# Reading a nanobody's interface with a lytic transglycosylase

The starting design is a 119-residue nanobody with no settled position on its target, a bacterial lytic transglycosylase. All structures and outcomes here are computed, and none has been confirmed by experiment.

Target sequence: MTEIAFGKKVSAAFKDKVITICDELGCDASFLMACMAFETGERFRSNTVNKVSGATGLIQFMPSTAKGLGTTTGKLAAMTEVGQLDYVAQYFKPQKGRLKTLSDVYMAILWPAAVGKAEAFVMFKVPTVQYKQNKGLDSNKDGTVTKGEAAARVQNKLTRGLSDTFRG

Starting nanobody: EVQLLESGGGEVQPGGSLRLSCAASGFLVRDDIMSWYRQAPGKQREWVSHINFLGETLYAESVKGRFTISRDNAKNTLYLQMSSLRAEDTAVYYCARWIFGKLSDSIVWGQGTLVTVKP

Backbone model:
């Protein structure tokens, strides 16, 4: 029996499909679970919506991302959680074999150019629009957001998801 | 390293045909959203067509019915079959690999191949 982060929070069908997807990608399933937990507030719902950005679902697909995948955020929200995992799999497919760390998985969602980069890789800094809109990620307040700083938010989810309470 | 190399451009008469190729390395074209763009002299680069990971295709209205995007997964190559060419199709054509992100997309461009439709 394979145990994964947050395995107790999801159906057996959902868990099995995440494992299958991650085996195909060469990715640790707990890393993907931690990222989805972060994106959905640990609820793992296909219809999790950010009303400001329109980001929707298990990995908070942006409207432009949904269009590029041949769908819409409305259609994604109407899917079952297990069904939406088909689109999660297709989203990550370009990164197959490159998702070595939790931070790589999160960067694939947030900033694909940072996949495979060092933890110190600078994503954005003052005074860019990206920094202004995301300065809460700048944990050491030095005016830059690095890969490691951005990914630190999902590390707490991984640790929590692997606890006896949630691991399954 | 991800690289894209276009070929097959050249001069053609109006109404003629060309097939552009884009050889990819460092990734599998079947796993990505692949696109063609073009840039005419003095104009901004414009989208022409894409093929997604499901094999679904979409075309700019100006080329619909005349251009066909396809891929050969065994050769890891993207194609654009162009027919019924017109003077306004004259441009440098680029293939592109587009990876979407929440805060930033990652786009890899080829060097381009010139298509000239003679008046």
């Amino acid at each position: 029996m394979t145990e994964i982060a947050f395995g107790k929070k999801v159906s057996a069908a959902f868990k099995d499909k995440v494992i299958t997807i991650c085996d195909e990608l060469g990715c640790d399933a707990s890393f993907l679970m931690a990222c989805m937990a972060f994106e959905t507030g640990e609820r793992f719902r296909s219809n999790t919506v950010n009303k400001v950005s329109g980001a929707t679902g298990l990995i908070q697909f942006m409207p432009s991302t949904a269009k590029g995948l041949g769908t819409t955020t409305g259609k994604l929200a109407a899917m079952t959680e297990v069904g939406q995992l088909d689109y999660v799999a297709q989203y990550f497919k370009p990164q197959k074999g490159r998702l070595k760390t939790l931070s790589d998985v999160y960067m694939a969602i947030l900033w694909p150019a940072a996949v495979g980069k060092a933890e110190a890789f600078v994503m954005f800094k003052v005074p860019t629009v990206q920094y202004k809109q995301n300065k809460g990620l700048d944990s050491n307040k030095d005016g830059t957001v690095t890969k490691g700083e951005a990914a630190a938010r999902v590390q707490n989810k991984l640790t929590r998801g692997l606890s006896d309470t949630f691991r399954g | 390293e991800v690289q894209l190399l276009e070929s097959g451009g050249g001069e053609v008469q109006p109404g003629g045909s060309l097939r552009l190729s884009c050889a990819a390395s460092g990734f599998l074209v079947r796993d990505d959203i692949m696109s063609w763009y073009r840039q005419a002299p003095g104009k901004q680069r414009e989208w022409v067509s894409h093929i997604n990971f499901l094999g679904e295709t979409l075309y700019a209205e100006s080329v619909k019915g005349r251009f066909t995007i396809s891929r050969d997964n065994a050769k890891n190559t993207l194609y654009l079959q162009m027919s019924s060419l017109r003077a306004e199709d004259t441009a440098v054509y680029y293939c592109a690999r587009w990876i979407f992100g929440k805060l930033s997309d990652s786009i890899v461009w080829g060097q381009g191949t010139l298509v000239t439709v003679k008046p």

Residues are numbered sequentially along each chain, without an antibody numbering scheme. Each variant is compared with the current lead, which is initially the starting design.

## L103M

Q: Would L103M, in the nanobody's CDR3 loop, hurt its grip?

A: No, predicted binding holds about steady. Methionine is a flexible, similarly hydrophobic substitute for leucine, but neither version docks reliably enough to compare contacts. The starting design remains the current lead.

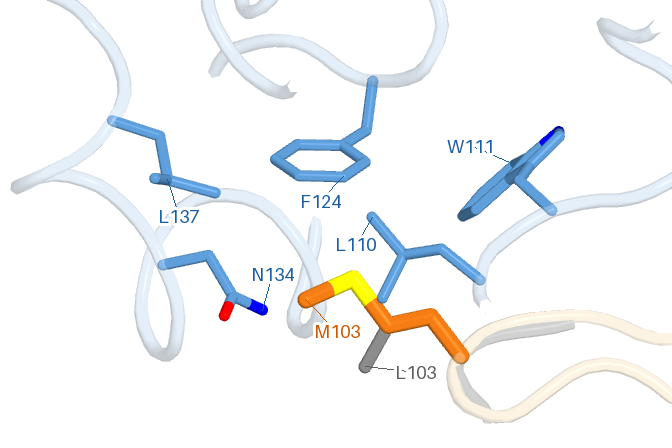
L103M near target L110, W111 and F124, with the old side chain gray, the new one orange and target residues blue. Throughout, dashed lines are the polar contacts of just the one model drawn; the text goes by what most predictions agree on, which may be fewer bonds.

## G101F

Q: Does G101F raise, lower or preserve binding?

A: It lowers predicted binding. An aromatic ring replaces a flexible CDR3 glycine, possibly crowding the loop, though both placements are too uncertain to show this. Glycine stays.

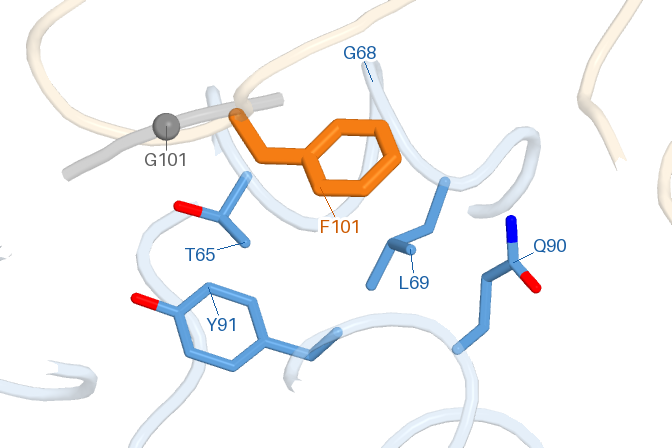
G101F near target T65, L69 and Y91, with the old binder laid onto the new pose.

## D32N

Q: What is the effect of D32N, in CDR1?

A: Very favourable: predicted binding improves greatly. The nanobody now takes a well-defined position, with N32 resting against target P94. Asparagine is close to aspartate in size but uncharged, so it may be easier to bury beside a nonpolar proline. This variant becomes the current lead.

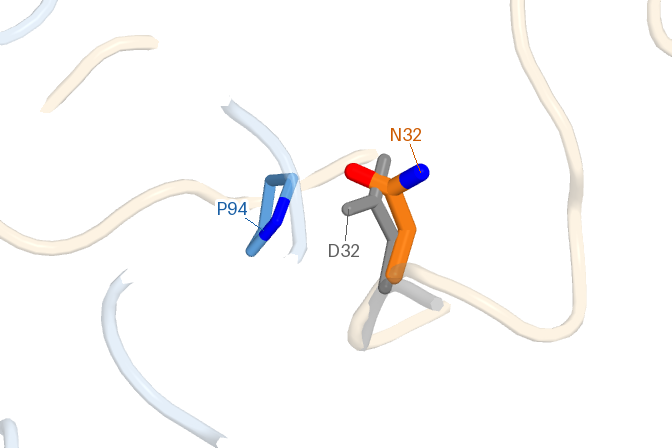
D32N beside target P94.

## I99F

Q: What does I99F do to binding?

A: It is predicted to impair it. In CDR3, I99 lies against target P94 and P112. Phenylalanine keeps both and reaches Q95, while binder R97 gains a hydrogen bond to the P94 backbone. These added contacts do not explain the setback, and isoleucine stays.

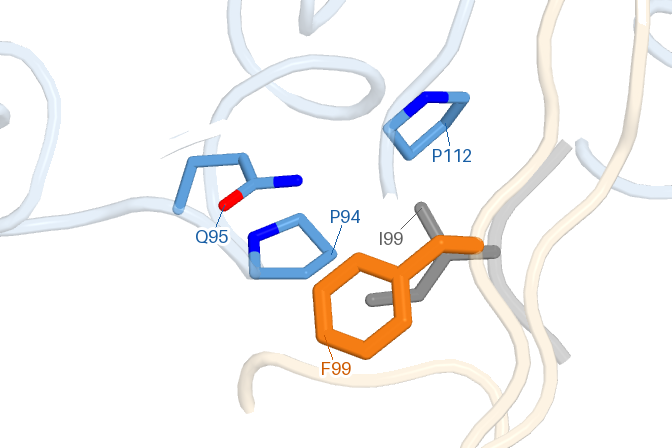
I99F among target P94, Q95 and P112.

## N32R

Q: Would N32R loosen the nanobody's hold?

A: Yes, predicted binding is far weaker. Where asparagine sits against target P94, arginine leaves the nanobody without a dependable placement. Since aspartate also fares poorly, this position seems to prefer a compact, neutral side chain. N32 is kept.

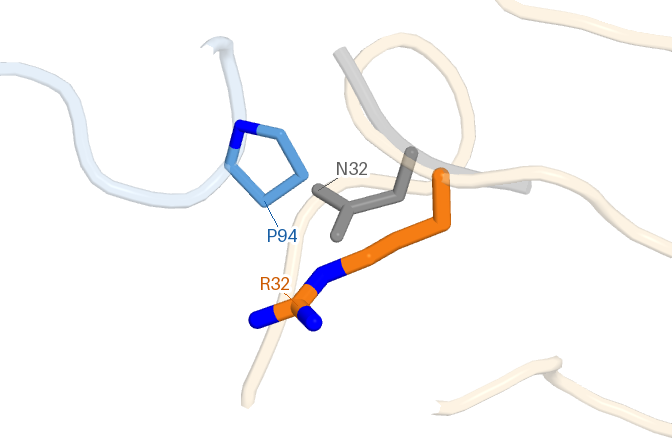
N32R beside target P94.

## F53G

Q: Does binding rise, fall or hold with F53G, in CDR2?

A: It is predicted to rise. F53 presses against target L69, Q90, K93 and P94, whereas glycine only grazes Q90. The lost contacts cannot explain the gain by themselves, but the ring may obstruct a better fit, or glycine may let the loop relax. The current lead becomes D32N+F53G.

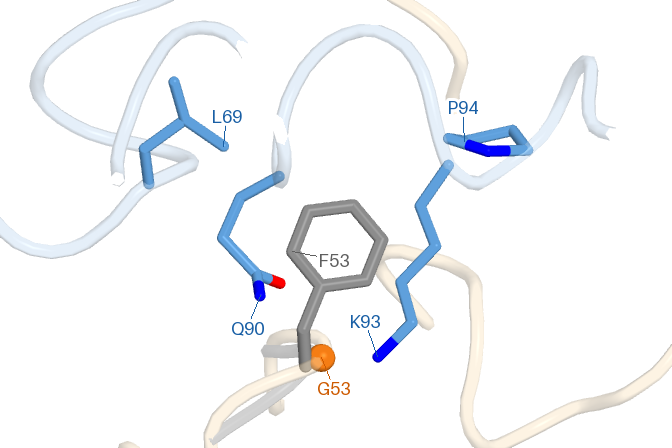
F53G with target L69, Q90, K93 and P94.

## I99F on D32N+F53G

Q: How does I99F affect binding once position 53 is glycine?

A: Unfavourably: modelled binding suffers. The ring again adds target Q95 to isoleucine's contacts with P94 and P112. A smaller, branched side chain may simply fit those prolines better, and I99 stays.

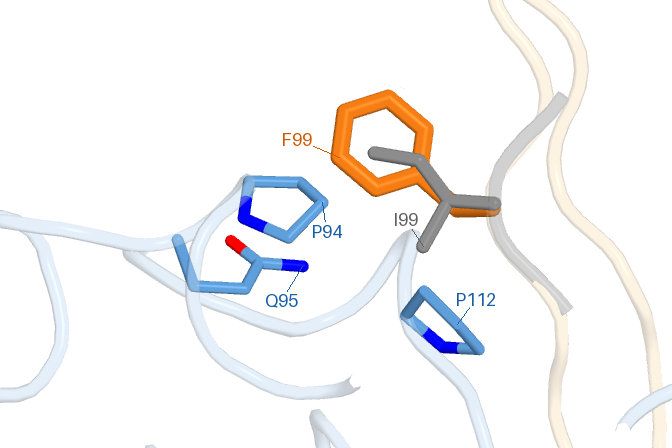
I99F with target P94, Q95 and P112.

## F100L

Q: What does F100L, in CDR3, do to binding?

A: It impairs predicted binding. F100 covers S64, T65 and G68 on a target helix, and leucine retains only T65. The backbone hydrogen bond to target Y91 survives, which points to lost side-chain packing as the likely cost. Phenylalanine stays.

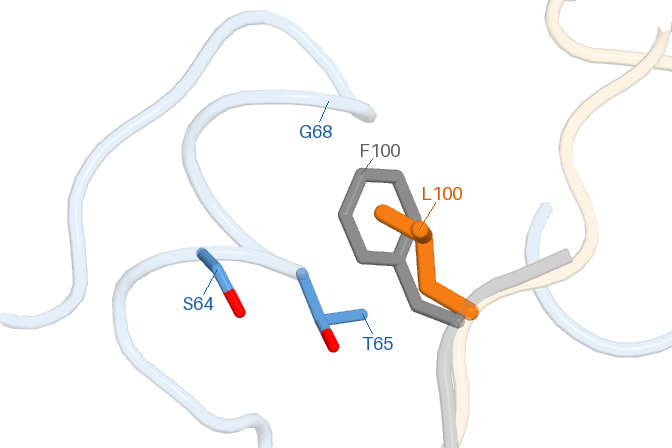
F100L beside target S64, T65 and G68.

## F100I

Q: Would F100I weaken the grip?

A: Yes, severely, according to the prediction. Isoleucine keeps the backbone hydrogen bond to target Y91 and contact with S64, but gives up T65 and G68. Taken with leucine, this suggests that the helix needs a broad, flat ring as well as hydrophobicity. The current lead is unchanged.

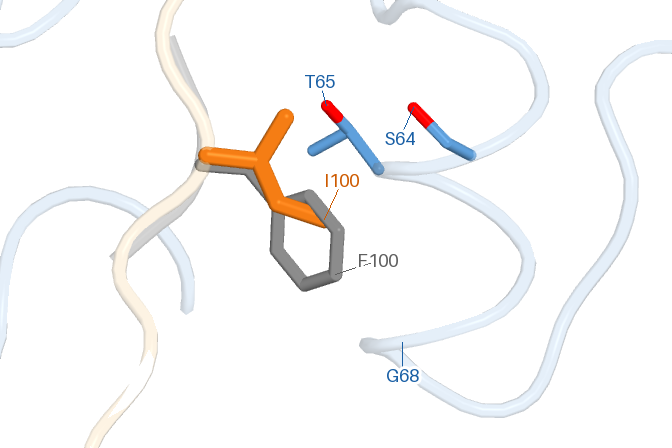
F100I beside target S64, T65 and G68.

## H50E

Q: Does H50E, in CDR2, raise, lower or preserve binding?

A: It sharply lowers predicted binding. Histidine and glutamate both merely brush target G68, so the contacts offer no explanation. A negative charge may be costly in a partly sheltered spot. H50 stays.

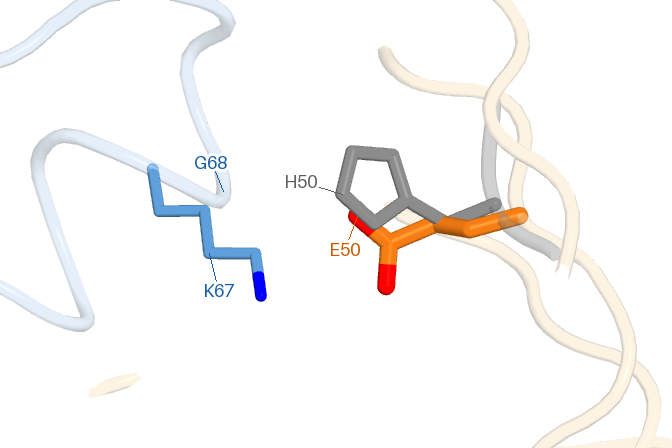
H50E near target K67 and G68.

## G101D

Q: What is the effect of G101D?

A: Very unfavourable: computed binding falls steeply. G101 lightly touches target Y91, I109, L110 and P112, and with aspartate the nanobody no longer docks convincingly. There is probably little room for a side chain here, and these largely nonpolar neighbours offer a charge little compensation. Glycine is retained.

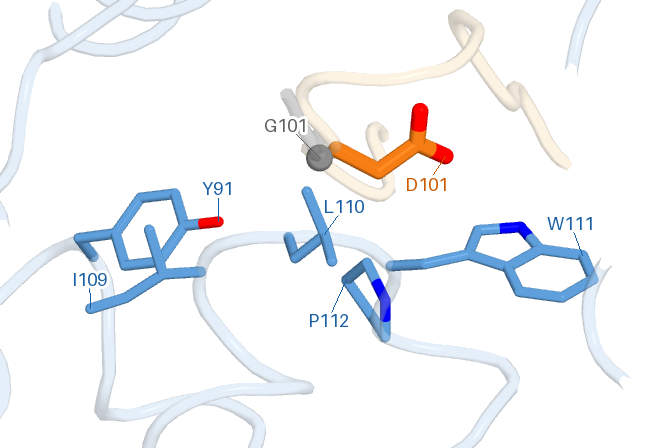
G101D among target Y91, I109, L110 and P112.

## E56Q

Q: What does E56Q do to binding?

A: It enhances predicted binding. This CDR2 position skims target L69 and G70 both before and after, so no new contact accounts for the gain. Glutamine preserves the shape while removing the charge, perhaps making it cheaper to shed nearby water. The current lead becomes D32N+F53G+E56Q.

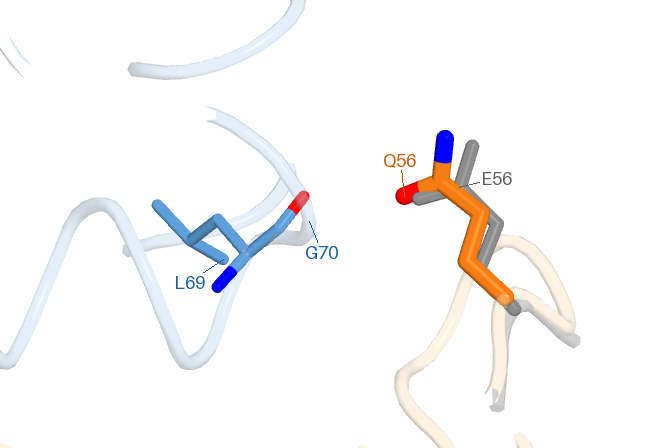
E56Q near target L69 and G70.

## F100L on D32N+F53G+E56Q

Q: Would F100L hurt binding with Q56 in place?

A: Yes, and this time the predicted loss is large. F100 now rests on target S64 and T65. Leucine loses S64 while keeping T65 and the backbone hydrogen bond to Y91. The ring's coverage again appears to matter, and F100 stays.

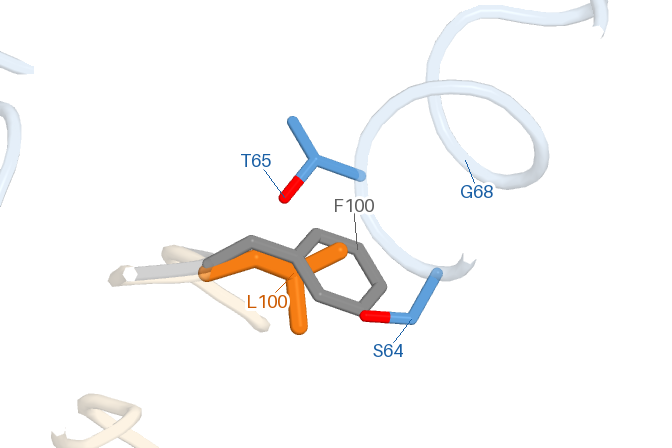
F100L with target S64, T65 and G68.

## I99F on D32N+F53G+E56Q

Q: Does I99F raise, lower or preserve binding in this background?

A: It lowers modelled binding. Phenylalanine adds target Q95 to P94 and P112, while binder S104 loses its backbone hydrogen bond with target L110. That loss may contribute, but the earlier I99F variants fall behind without it, so a poorer fit is the likelier common cause. I99 remains.

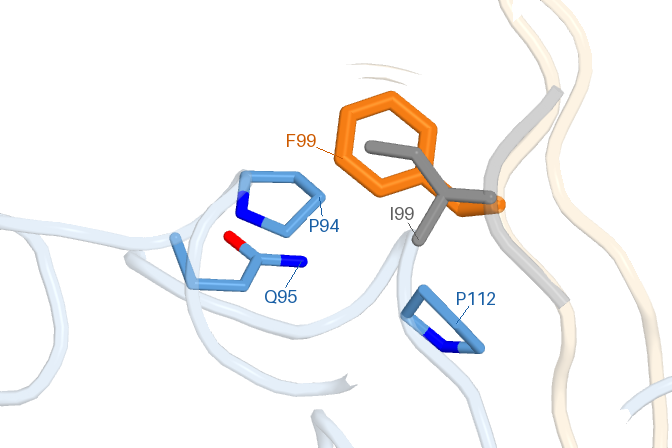
I99F near target P94, Q95 and P112.

## I33F

Q: How does I33F, in CDR1, affect binding?

A: The effect is neutral: predicted binding is about the same. Either side chain lies against target G68, whose lack of a side chain may leave room for both shapes. Binder L58 loses contact with target K67 at no evident net cost. The mutation is not carried forward.

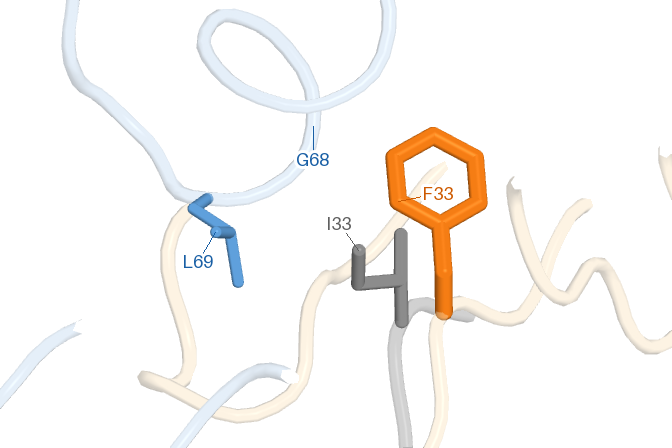
I33F beside target G68 and L69.

## L103I

Q: What does L103I do to binding?

A: It leaves predicted binding essentially unchanged. Both isomers nestle against target L110, W111, F124 and N134, and both form a backbone-to-backbone hydrogen bond with L110. This mostly hydrophobic patch seems indifferent to where the side chain branches. Leucine stays.

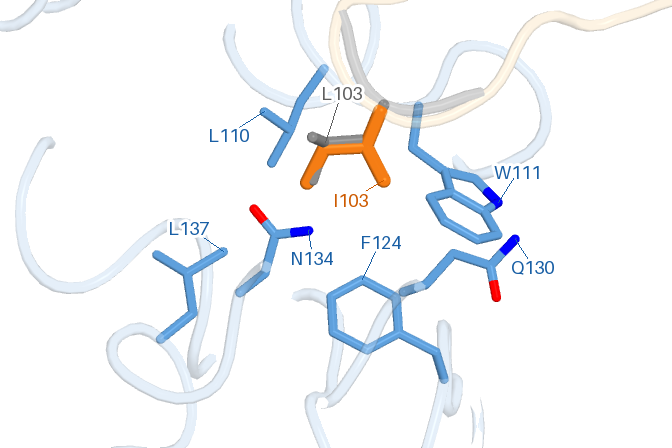
L103I among target L110, W111, F124 and N134.

## D31E

Q: Would D31E, in CDR1, hurt the grip?

A: No, binding is expected to hold steady. D31 lies against target K93 and forms a salt bridge with it. The longer glutamate still touches K93 but pairs its charge with target K96, apparently an even trade. The current lead keeps D31.

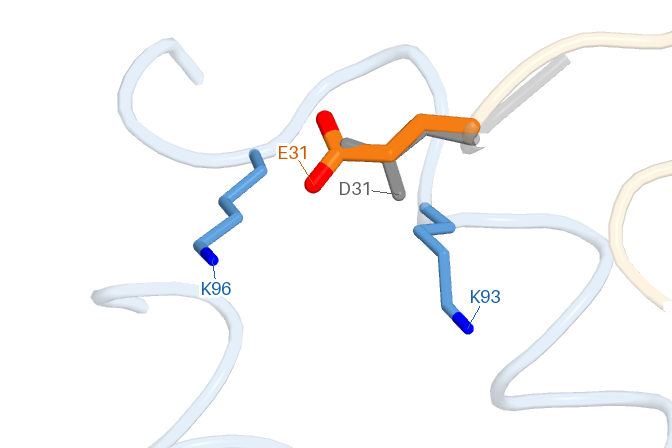
D31E with target K93 and K96.

## G101Y

Q: Does binding rise, fall or hold with G101Y?

A: It is predicted to fall sharply. Glycine's light contacts with target Y91, I109, L110 and P112 give way to an uncertain placement of the whole nanobody. Phenylalanine, aspartate and tyrosine all fare worse here, suggesting a need for glycine's small size or backbone freedom. G101 stays.

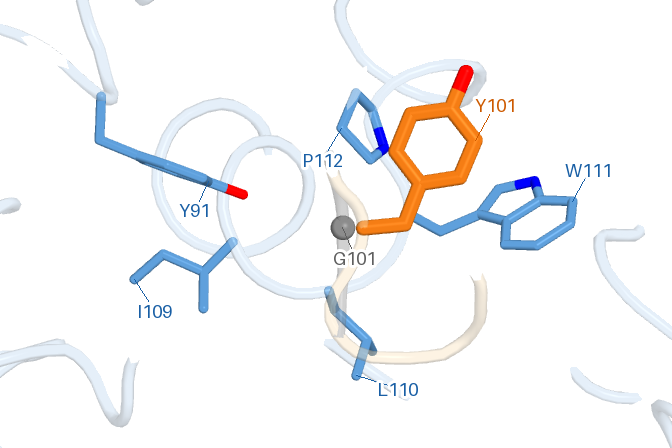
G101Y among target Y91, I109, L110 and P112.

## D32N+F53G+E56Q

The best design overall is D32N+F53G+E56Q, with a confidently modelled interface and far better predicted binding than the start.

Final sequence: EVQLLESGGGEVQPGGSLRLSCAASGFLVRDNIMSWYRQAPGKQREWVSHINGLGQTLYAESVKGRFTISRDNAKNTLYLQMSSLRAEDTAVYYCARWIFGKLSDSIVWGQGTLVTVKP

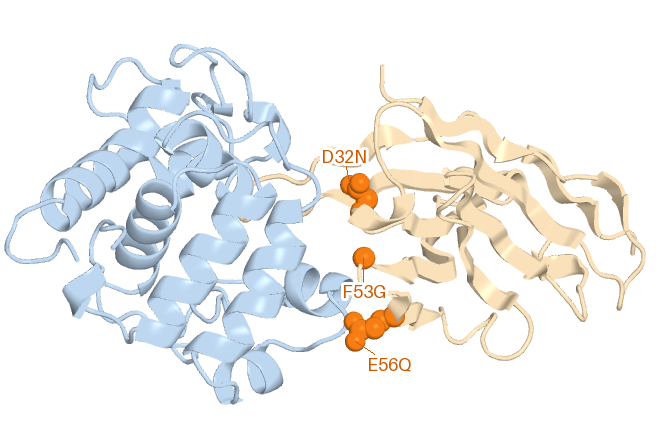
The whole final complex, with the target pale blue, the binder pale orange and the D32N+F53G+E56Q positions as orange spheres.

## What this target wants from a binder

The predictions favour an interface built around CDR3. They prefer isoleucine to a ring at binder position 99, against target P94 and P112, along with phenylalanine at 100, over target S64 and T65, and glycine at 101. Position 103 accepts leucine or isoleucine against the target's patch around W111 and F124.

Binder K102, L103 and S104 form backbone hydrogen bonds with target L110, and K102 adds a salt bridge to target E39. In CDR2, N52 hydrogen-bonds to the backbone of target G68 and L69, while L54 meets target Q90. No variant tests binder positions 52, 54, 102 or 104, so their preferences remain open.

Around this core, the predictions favour neutral amides at binder positions 32 and 56, and glycine over phenylalanine at 53. Either acidic residue suits 31, beside the target's lysines, and isoleucine or phenylalanine suits 33. They argue against charge at 32, glutamate at 50 or 56, smaller aliphatic residues at 100 and added side chains at 101. As positions 53 and 99 show, touching more of this target does not guarantee better predicted binding.